# Substitutions in a minibinder against a bacterial HD-GYP domain-containing protein

The target, an HD-GYP domain-containing protein: MTRRCILQRTAEGIRSAPTREPLIDNILRAILYHHERFDGKGYPLGLKGGEIPLLARVLSIVEAYQAMISPRPQRRRKTREEAIAELREEAGSQFDPDIVNAFIESLQEEKGSPEQ

The starting 88-residue minibinder: QPPIYVEVDEEAGIAFALYRDPDDGNFVVLARDPNNDPSVAPVGEDEEAAEEAVRLAVRALRRLRRGRPLSFTDRNGRPYTLPAIRRR

Modelled complex:
């Protein structure tokens, strides 16, 4: 119930923007996928693995990571290392393991010293 | 409204656009691919973190493609492929 209301409100907010693009009409479909789990235990369709659109699988990892490292009203944000550990723990269940590995590698590449 | 940040992977034809929800200040990422099957996710209330998340998403996808093409099936059962990256 609450999740549906949140998704609908987000879509409605984007839809009412003055310079709305045609792709906004697909937002409800895309929101539909971002709660799917790689193991097929998600919702609303229970899509599993490759049945989930590739970019939705990427965005689910992005959303989770950003939520973990962002400040929260009631608790301390996770460190990068703690977030990486959780992503690895959920690889193959909530998240696509290949994309998790690529995401973690890109994190290390961005934080690496230029010559150090 | 125009996006506040855009990251593009021209070889794959993929774009990630960051929008701010005018009602509550949350940020939303819209991802597009050659199939015009966009994906959307909320990415929190911190603009700098949301921009970083978009950059990381693009890099992760490029890194994943570095070793092989990626194939998947759209909702209509049609397969399509993002090409592998051979350089960089």
């Amino acid at each position: 119930m609450t999740r549906r209301c949140i998704l609908q409100r987000t879509a409605e907010g984007i839809r009412s923007a003055p310079t709305r693009e045609p792709l906004i009409d697909n937002i409800l479909r895309a929101i539909l996928y971002h709660h799917e789990r790689f193991d097929g235990k998600g919702y609303p369709l229970g899509l599993k693995g490759g049945e989930i659109p590739l970019l939705a699988r990427v965005l689910s990892i992005v959303e989770a990571y950003q939520a973990m490292i962002s400040p929260r009203p009631q608790r301390r944000r996770k460190t990068r290392e703690e977030a990486i550990a959780e992503l690895r723990e959920e690889a193959g269940s909530q998240f696509d393991p290949d994309i998790v590995n690529a995401f973690i590698e890109s994190l290390q590449e961005e934080k690496g010293s230029p010559e150090q | 409204q125009p996006p506040i940040y855009v990251e593009v992977d021209e070889e794959a034809g993929i774009a990630f656009a960051l929008y701010r929800d005018p009602d509550d200040g949350n940020f939303v990422v819209l991802a597009r691919d050659p199939n015009n099957d966009p994906s959307v996710a909320p990415v929190g209330e911190d603009e700098e973190a949301a921009e970083e998340a978009v950059r990381l998403a693009v890099r992760a996808l490029r890194r994943l493609r570095r070793g092989r093409p990626l194939s998947f099936t759209d909702r209509n059962g049609r397969p399509y492929t993002l090409p592998a990256i051979r350089r960089r």

The site is mostly helical. Binder strands 3 and 4 lie against a largely nonpolar patch including target A30, I31, L55 and L59, while binder helix 1 runs past target F103 and the acidic E105, E109 and E110.

All structures and outcomes here are computed predictions, untested by experiment. Each trial alters the best binder so far, the template, and is compared with it.

## Trial 1: L61D

Q: If L61D were adopted, would it be worth keeping?

A: No, predicted binding declines sharply. Binder L61, in helix 1, rests on target L54. With aspartate no reliable complex emerges, probably because a charge suits this greasy contact poorly.

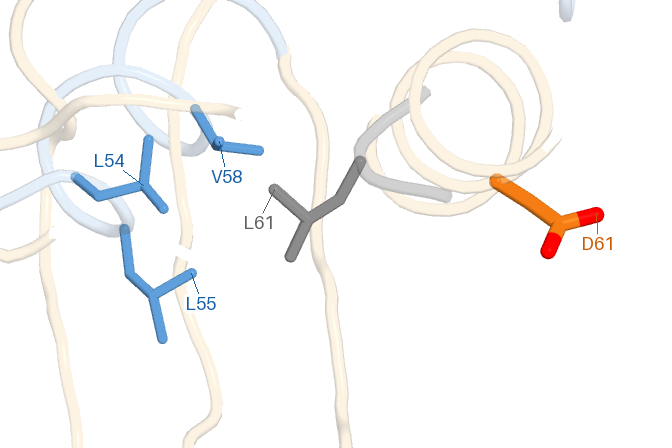
L61D overlaid on the template pose near target L54, L55 and V58, with the old side chain gray, the new orange and target residues blue. The close-ups each come from a single predicted structure, whose polar contacts are dashed; the discussion ignores those that don't recur across predictions.

## Trial 2: S39V and R59E

Q: Is S39V with R59E a gain, a loss or neutral for binding?

A: Neutral, by prediction, so the template stays. In strand 4, valine loses serine's hydrogen bond to the target A56 backbone but adds contact with target L59. In helix 1, glutamate gives up arginine's salt bridge to target E110 and meets target S106. These changes may offset each other.

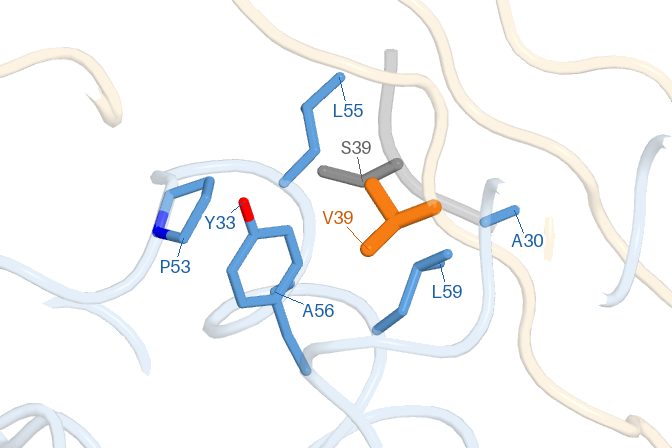
S39V beside target L55, A56 and L59.

## Trial 3: A49R and A60E

Q: After A49R and A60E, how well does this binder bind?

A: Far less well, the prediction suggests, with no dependable pose. In helix 1, binder A49 grazes target Q66 and binder A60 sits against target F103. Glutamate may fit badly against that ring, but neither substitution is tested alone.

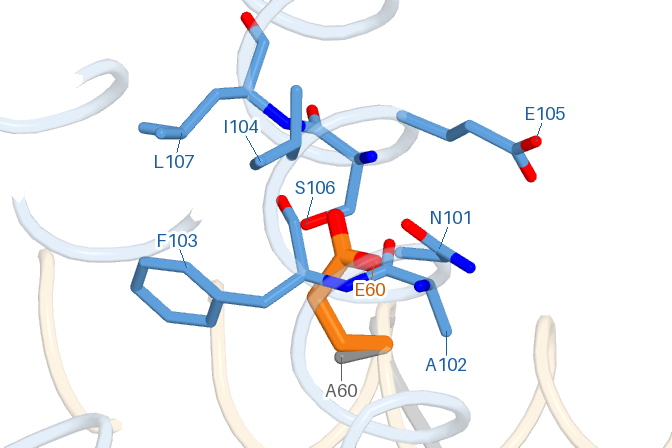
A60E overlaid on the template pose near target A102, F103 and S106.

## Trial 4: A31F

Q: Is A31F likely to strengthen binding?

A: No, it is predicted to weaken it greatly. Binder A31, in strand 3, nestles against target L55 and L59. The variant finds no convincing placement, suggesting that phenylalanine, though nonpolar, is too large.

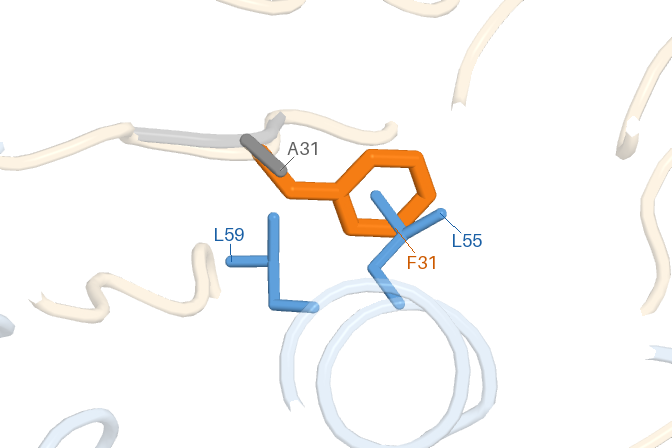
A31F overlaid on the template pose beside target L55 and L59.

## Trial 5: L56E and A60E

Q: How do L56E and A60E rate for binding?

A: Very harmful, as modelled. In helix 1, binder L56 touches target F103 and L107, and binder A60 shares that phenylalanine. The pose becomes uncertain, plausibly because both charges face a hydrophobic surface bordered by acids.

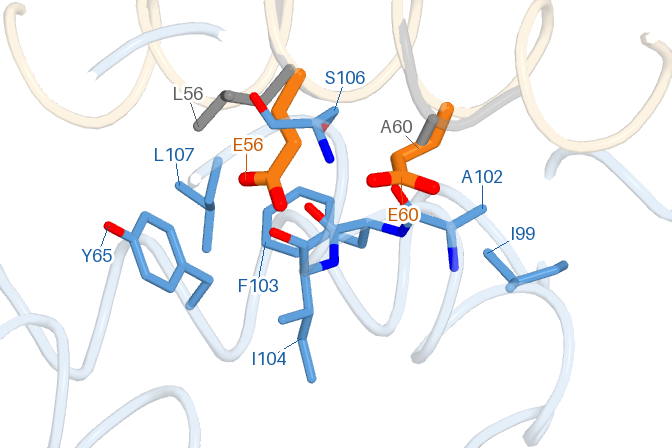
L56E and A60E overlaid on the template pose near target F103 and L107.

## Trial 6: A57M

Q: Would A57M be worth keeping?

A: No, computed binding falls steeply. Binder A57, in helix 1, only brushes target V58 and V62. Methionine yields no trustworthy complex, so the gap may be too small for it.

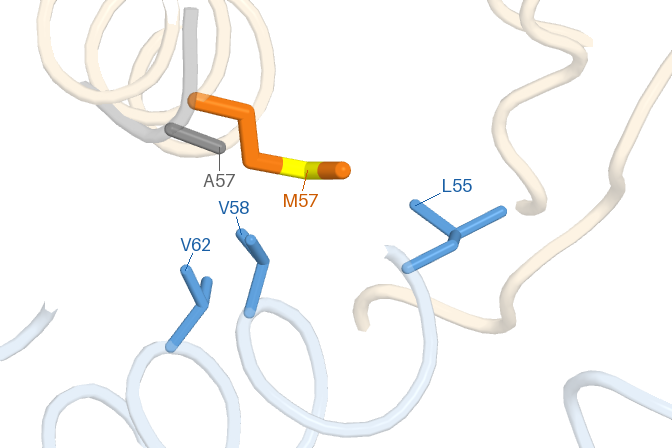
A57M near target L55, V58 and V62.

## Trial 7: A53K and R75K

Q: Gain, loss or neutral: which describes A53K with R75K?

A: A large predicted loss. Binder A53, in helix 1, meets target Q66, while binder loop residue R75 lies on target Y33 and the like-charged R29. With both lysines the placement is unresolved. Crowding at position 53 is plausible, but either could be responsible.

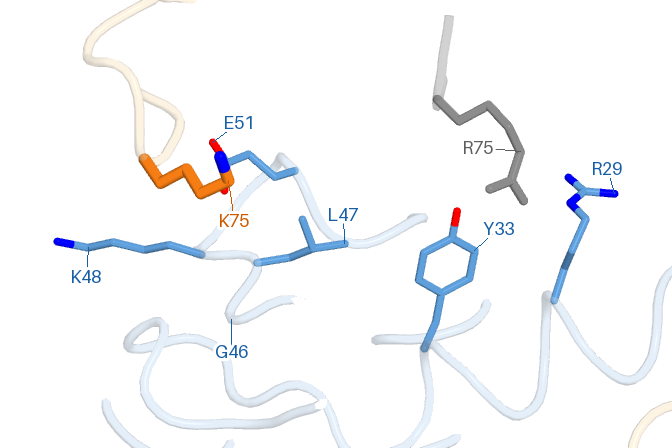
R75K overlaid on the template pose near target R29 and Y33.

## Trial 8: Q1Y and V40W

Q: How well does the binder bind after Q1Y and V40W?

A: Much less well, by prediction, and without a settled pose. The binder's terminal Q1 makes a backbone hydrogen bond to target T19, and its V40, in strand 4, fits against target I27, A30 and I31. Tryptophan may overfill that spot, though the pairing prevents a firm attribution.

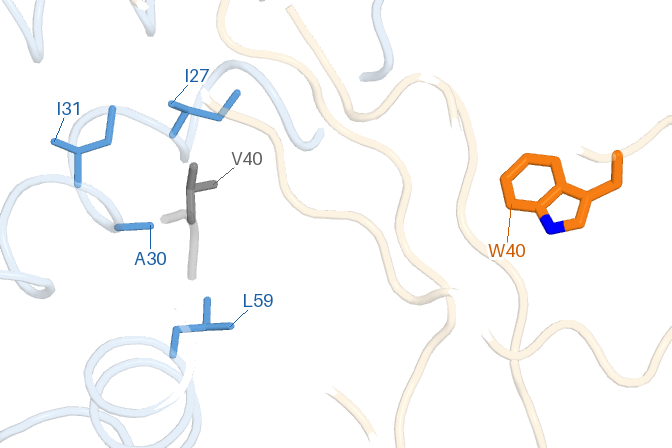
V40W overlaid on the template pose near target I27, A30 and I31.

## Trial 9: D33T and R68P

Q: Are D33T and R68P likely to strengthen binding?

A: No, modelled binding is far weaker, with no credible arrangement. Binder D33, in strand 3, skims target L55, and binder loop residue R68 forms a salt bridge with target D98. Proline removes that charge and may distort the loop, but threonine could also contribute.

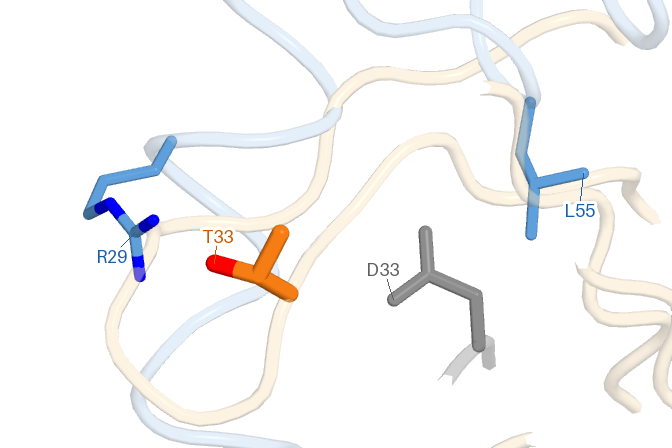
D33T overlaid on the template pose near target R29 and L55.

## Trial 10: P38L

Q: How does P38L rate for binding?

A: Beneficial, by prediction, and it enters the template. Binder P38, in strand 4, leans on target N26. Leucine keeps that contact and adds a backbone hydrogen bond to it, perhaps because leucine has the backbone NH that proline lacks. The pose shifts too: binder N36 gains a backbone hydrogen bond to target N26, and binder Y19 and D21 reach target T10 and I6, respectively.

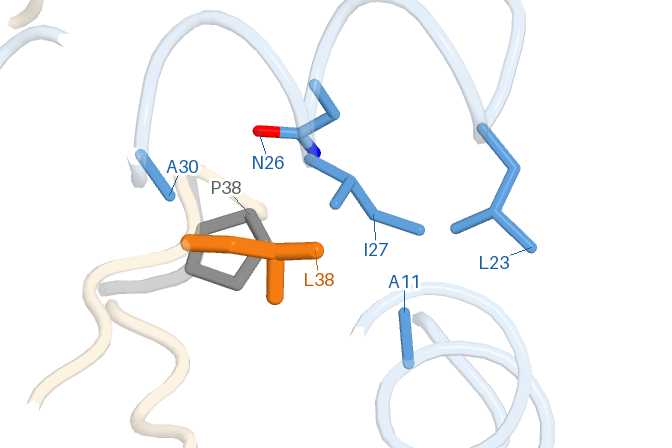
P38L near target L23, N26 and I27, with the old binder overlaid on the new pose.

## Trial 11: P42S and A57I

Q: If P42S and A57I were adopted, would they be worth keeping?

A: No, predicted binding drops heavily and the pose is in doubt. Binder P42, in strand 4, contacts target H34 and E63, while binder A57 lightly touches target V58 and V62. As with methionine, bulk at position 57 may be the trouble, though losing proline could also matter.

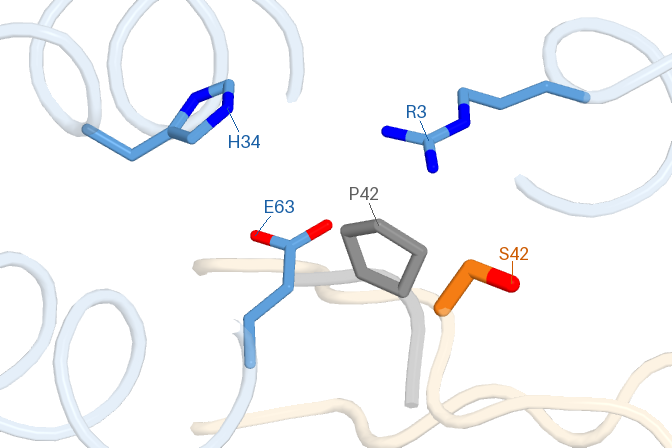
P42S near target R3, H34 and E63.

## Trial 12: A41D

Q: Is A41D a gain, a loss or neutral?

A: A large computed loss. Binder A41, in strand 4, lies against target L59 and E63. Aspartate gives no reliable placement, probably because it brings negative charge beside a leucine and another acid.

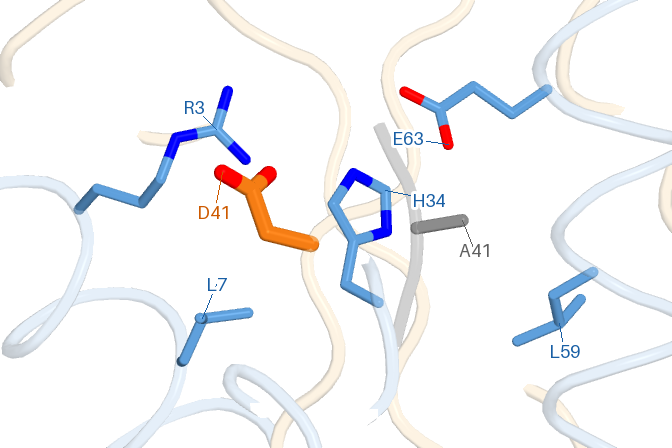
A41D overlaid on the template pose near target L59 and E63.

## Trial 13: L56Q and F72Q

Q: After L56Q and F72Q, how well does this binder bind?

A: Better than before, as modelled, and both join the template. In helix 1, binder Q56 still touches target F103 and L107, trades target S106 for Y65, and hydrogen-bonds to target Q66. In strand 5, binder Q72 keeps contact with target L54 and adds a hydrogen bond to target R57. Binder I14 loses touch with target L55.

Glutamine seems to suit these spots by packing and hydrogen-bonding without the charge that L56E brings. Neither substitution can take the credit alone.

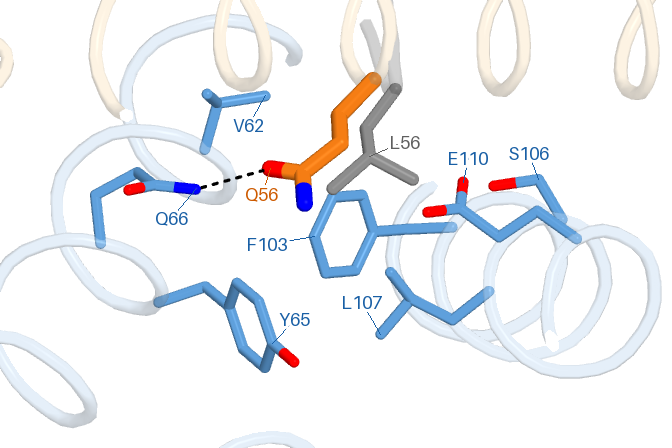
L56Q among target Y65, Q66, F103 and L107.

## Trial 14: E51R

Q: Is E51R likely to strengthen binding?

A: No, it is predicted to be neutral, and the template stays. Neither side chain at this helix 1 position holds a lasting target contact, which probably explains why reversing the charge matters little.

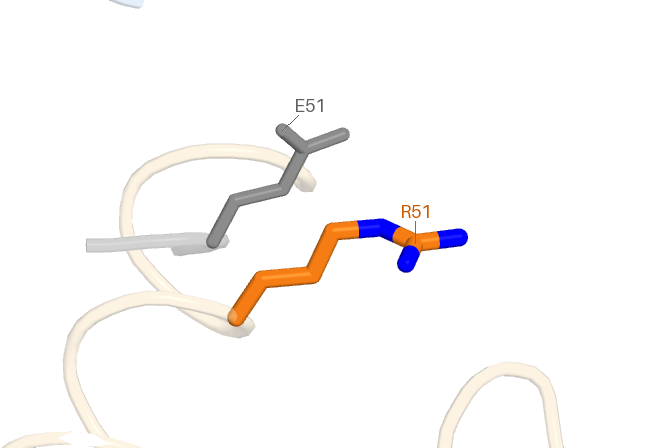
E51R, with no target residue close enough to draw.

## Trial 15: R75A and N76R

Q: How do R75A and N76R rate together?

A: Neutral, as computed, so neither is kept. In the template, binder R75 now forms a salt bridge with target E21 and a hydrogen bond with target N26, besides touching target R29 and Y33. Alanine touches only target Y33 and P53. Binder N76 grazes target R29, whereas R76 finds no steady partner. These contacts do not explain why the design holds up.

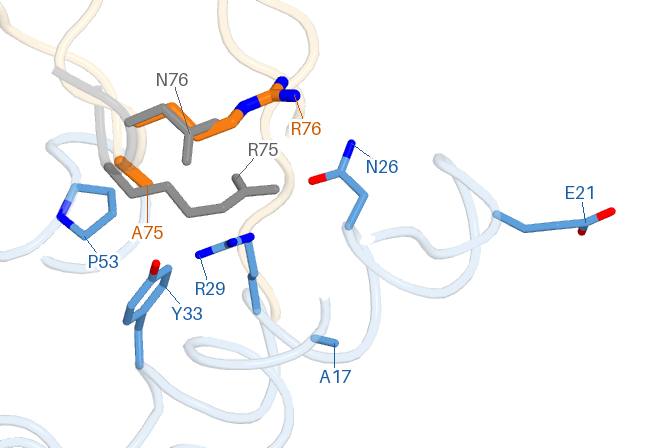
R75A and N76R near target E21, N26, R29, Y33 and P53.

## Trial 16: R75A

Q: Would R75A alone be worth keeping?

A: No, predicted binding declines sharply. Alanine retains none of arginine's loop contacts, and binder L38 loses its backbone hydrogen bond to target N26, although binder I14 regains target L55. Comparison with trial 15 suggests that N76R compensates, perhaps by keeping a positive charge in the loop.

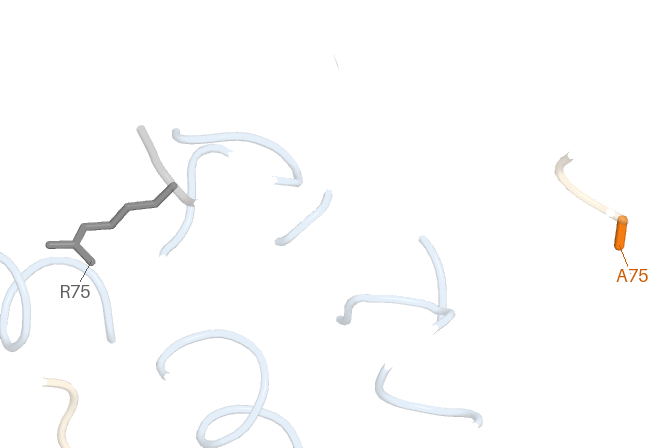
R75A with the old binder overlaid on the new pose and no target residue close enough to draw.

## The resulting design

The best design carries P38L, L56Q and F72Q. It is predicted to bind far better than the start, with a confidently modelled interface.

Its sequence: QPPIYVEVDEEAGIAFALYRDPDDGNFVVLARDPNNDLSVAPVGEDEEAAEEAVRQAVRALRRLRRGRPLSQTDRNGRPYTLPAIRRR

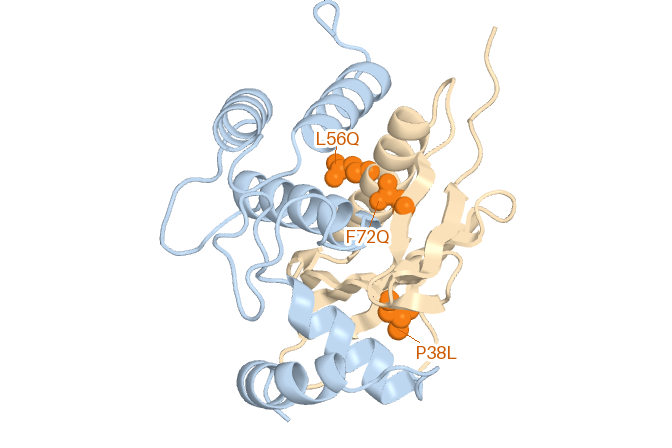
The whole final complex, target pale blue and binder pale orange, with P38L, L56Q and F72Q as orange spheres.

## What this target wants

The predictions favor a close-fitting nonpolar center: small binder residues at 31, 41 and 57, probably also at 53 and 60, with leucine at 61 and, less certainly, valine at 40.

Around it, they favor hydrogen bonding: leucine at binder 38, whose backbone engages target N26, and glutamines at binder 56 and 72, tested only together, for target Q66 and R57. Arginine at binder 75 appears worth keeping, though one at 76 may compensate. Binder R59 and R63 pair with the target's acidic helix, but R59 looks replaceable alongside S39V, and R63 is untested.

The predictions argue against bulk at binder 31 and 57, acids at 41 and 61, and removing R75 on its own. Paired substitutions also cast suspicion on tryptophan at 40 and glutamate facing target F103.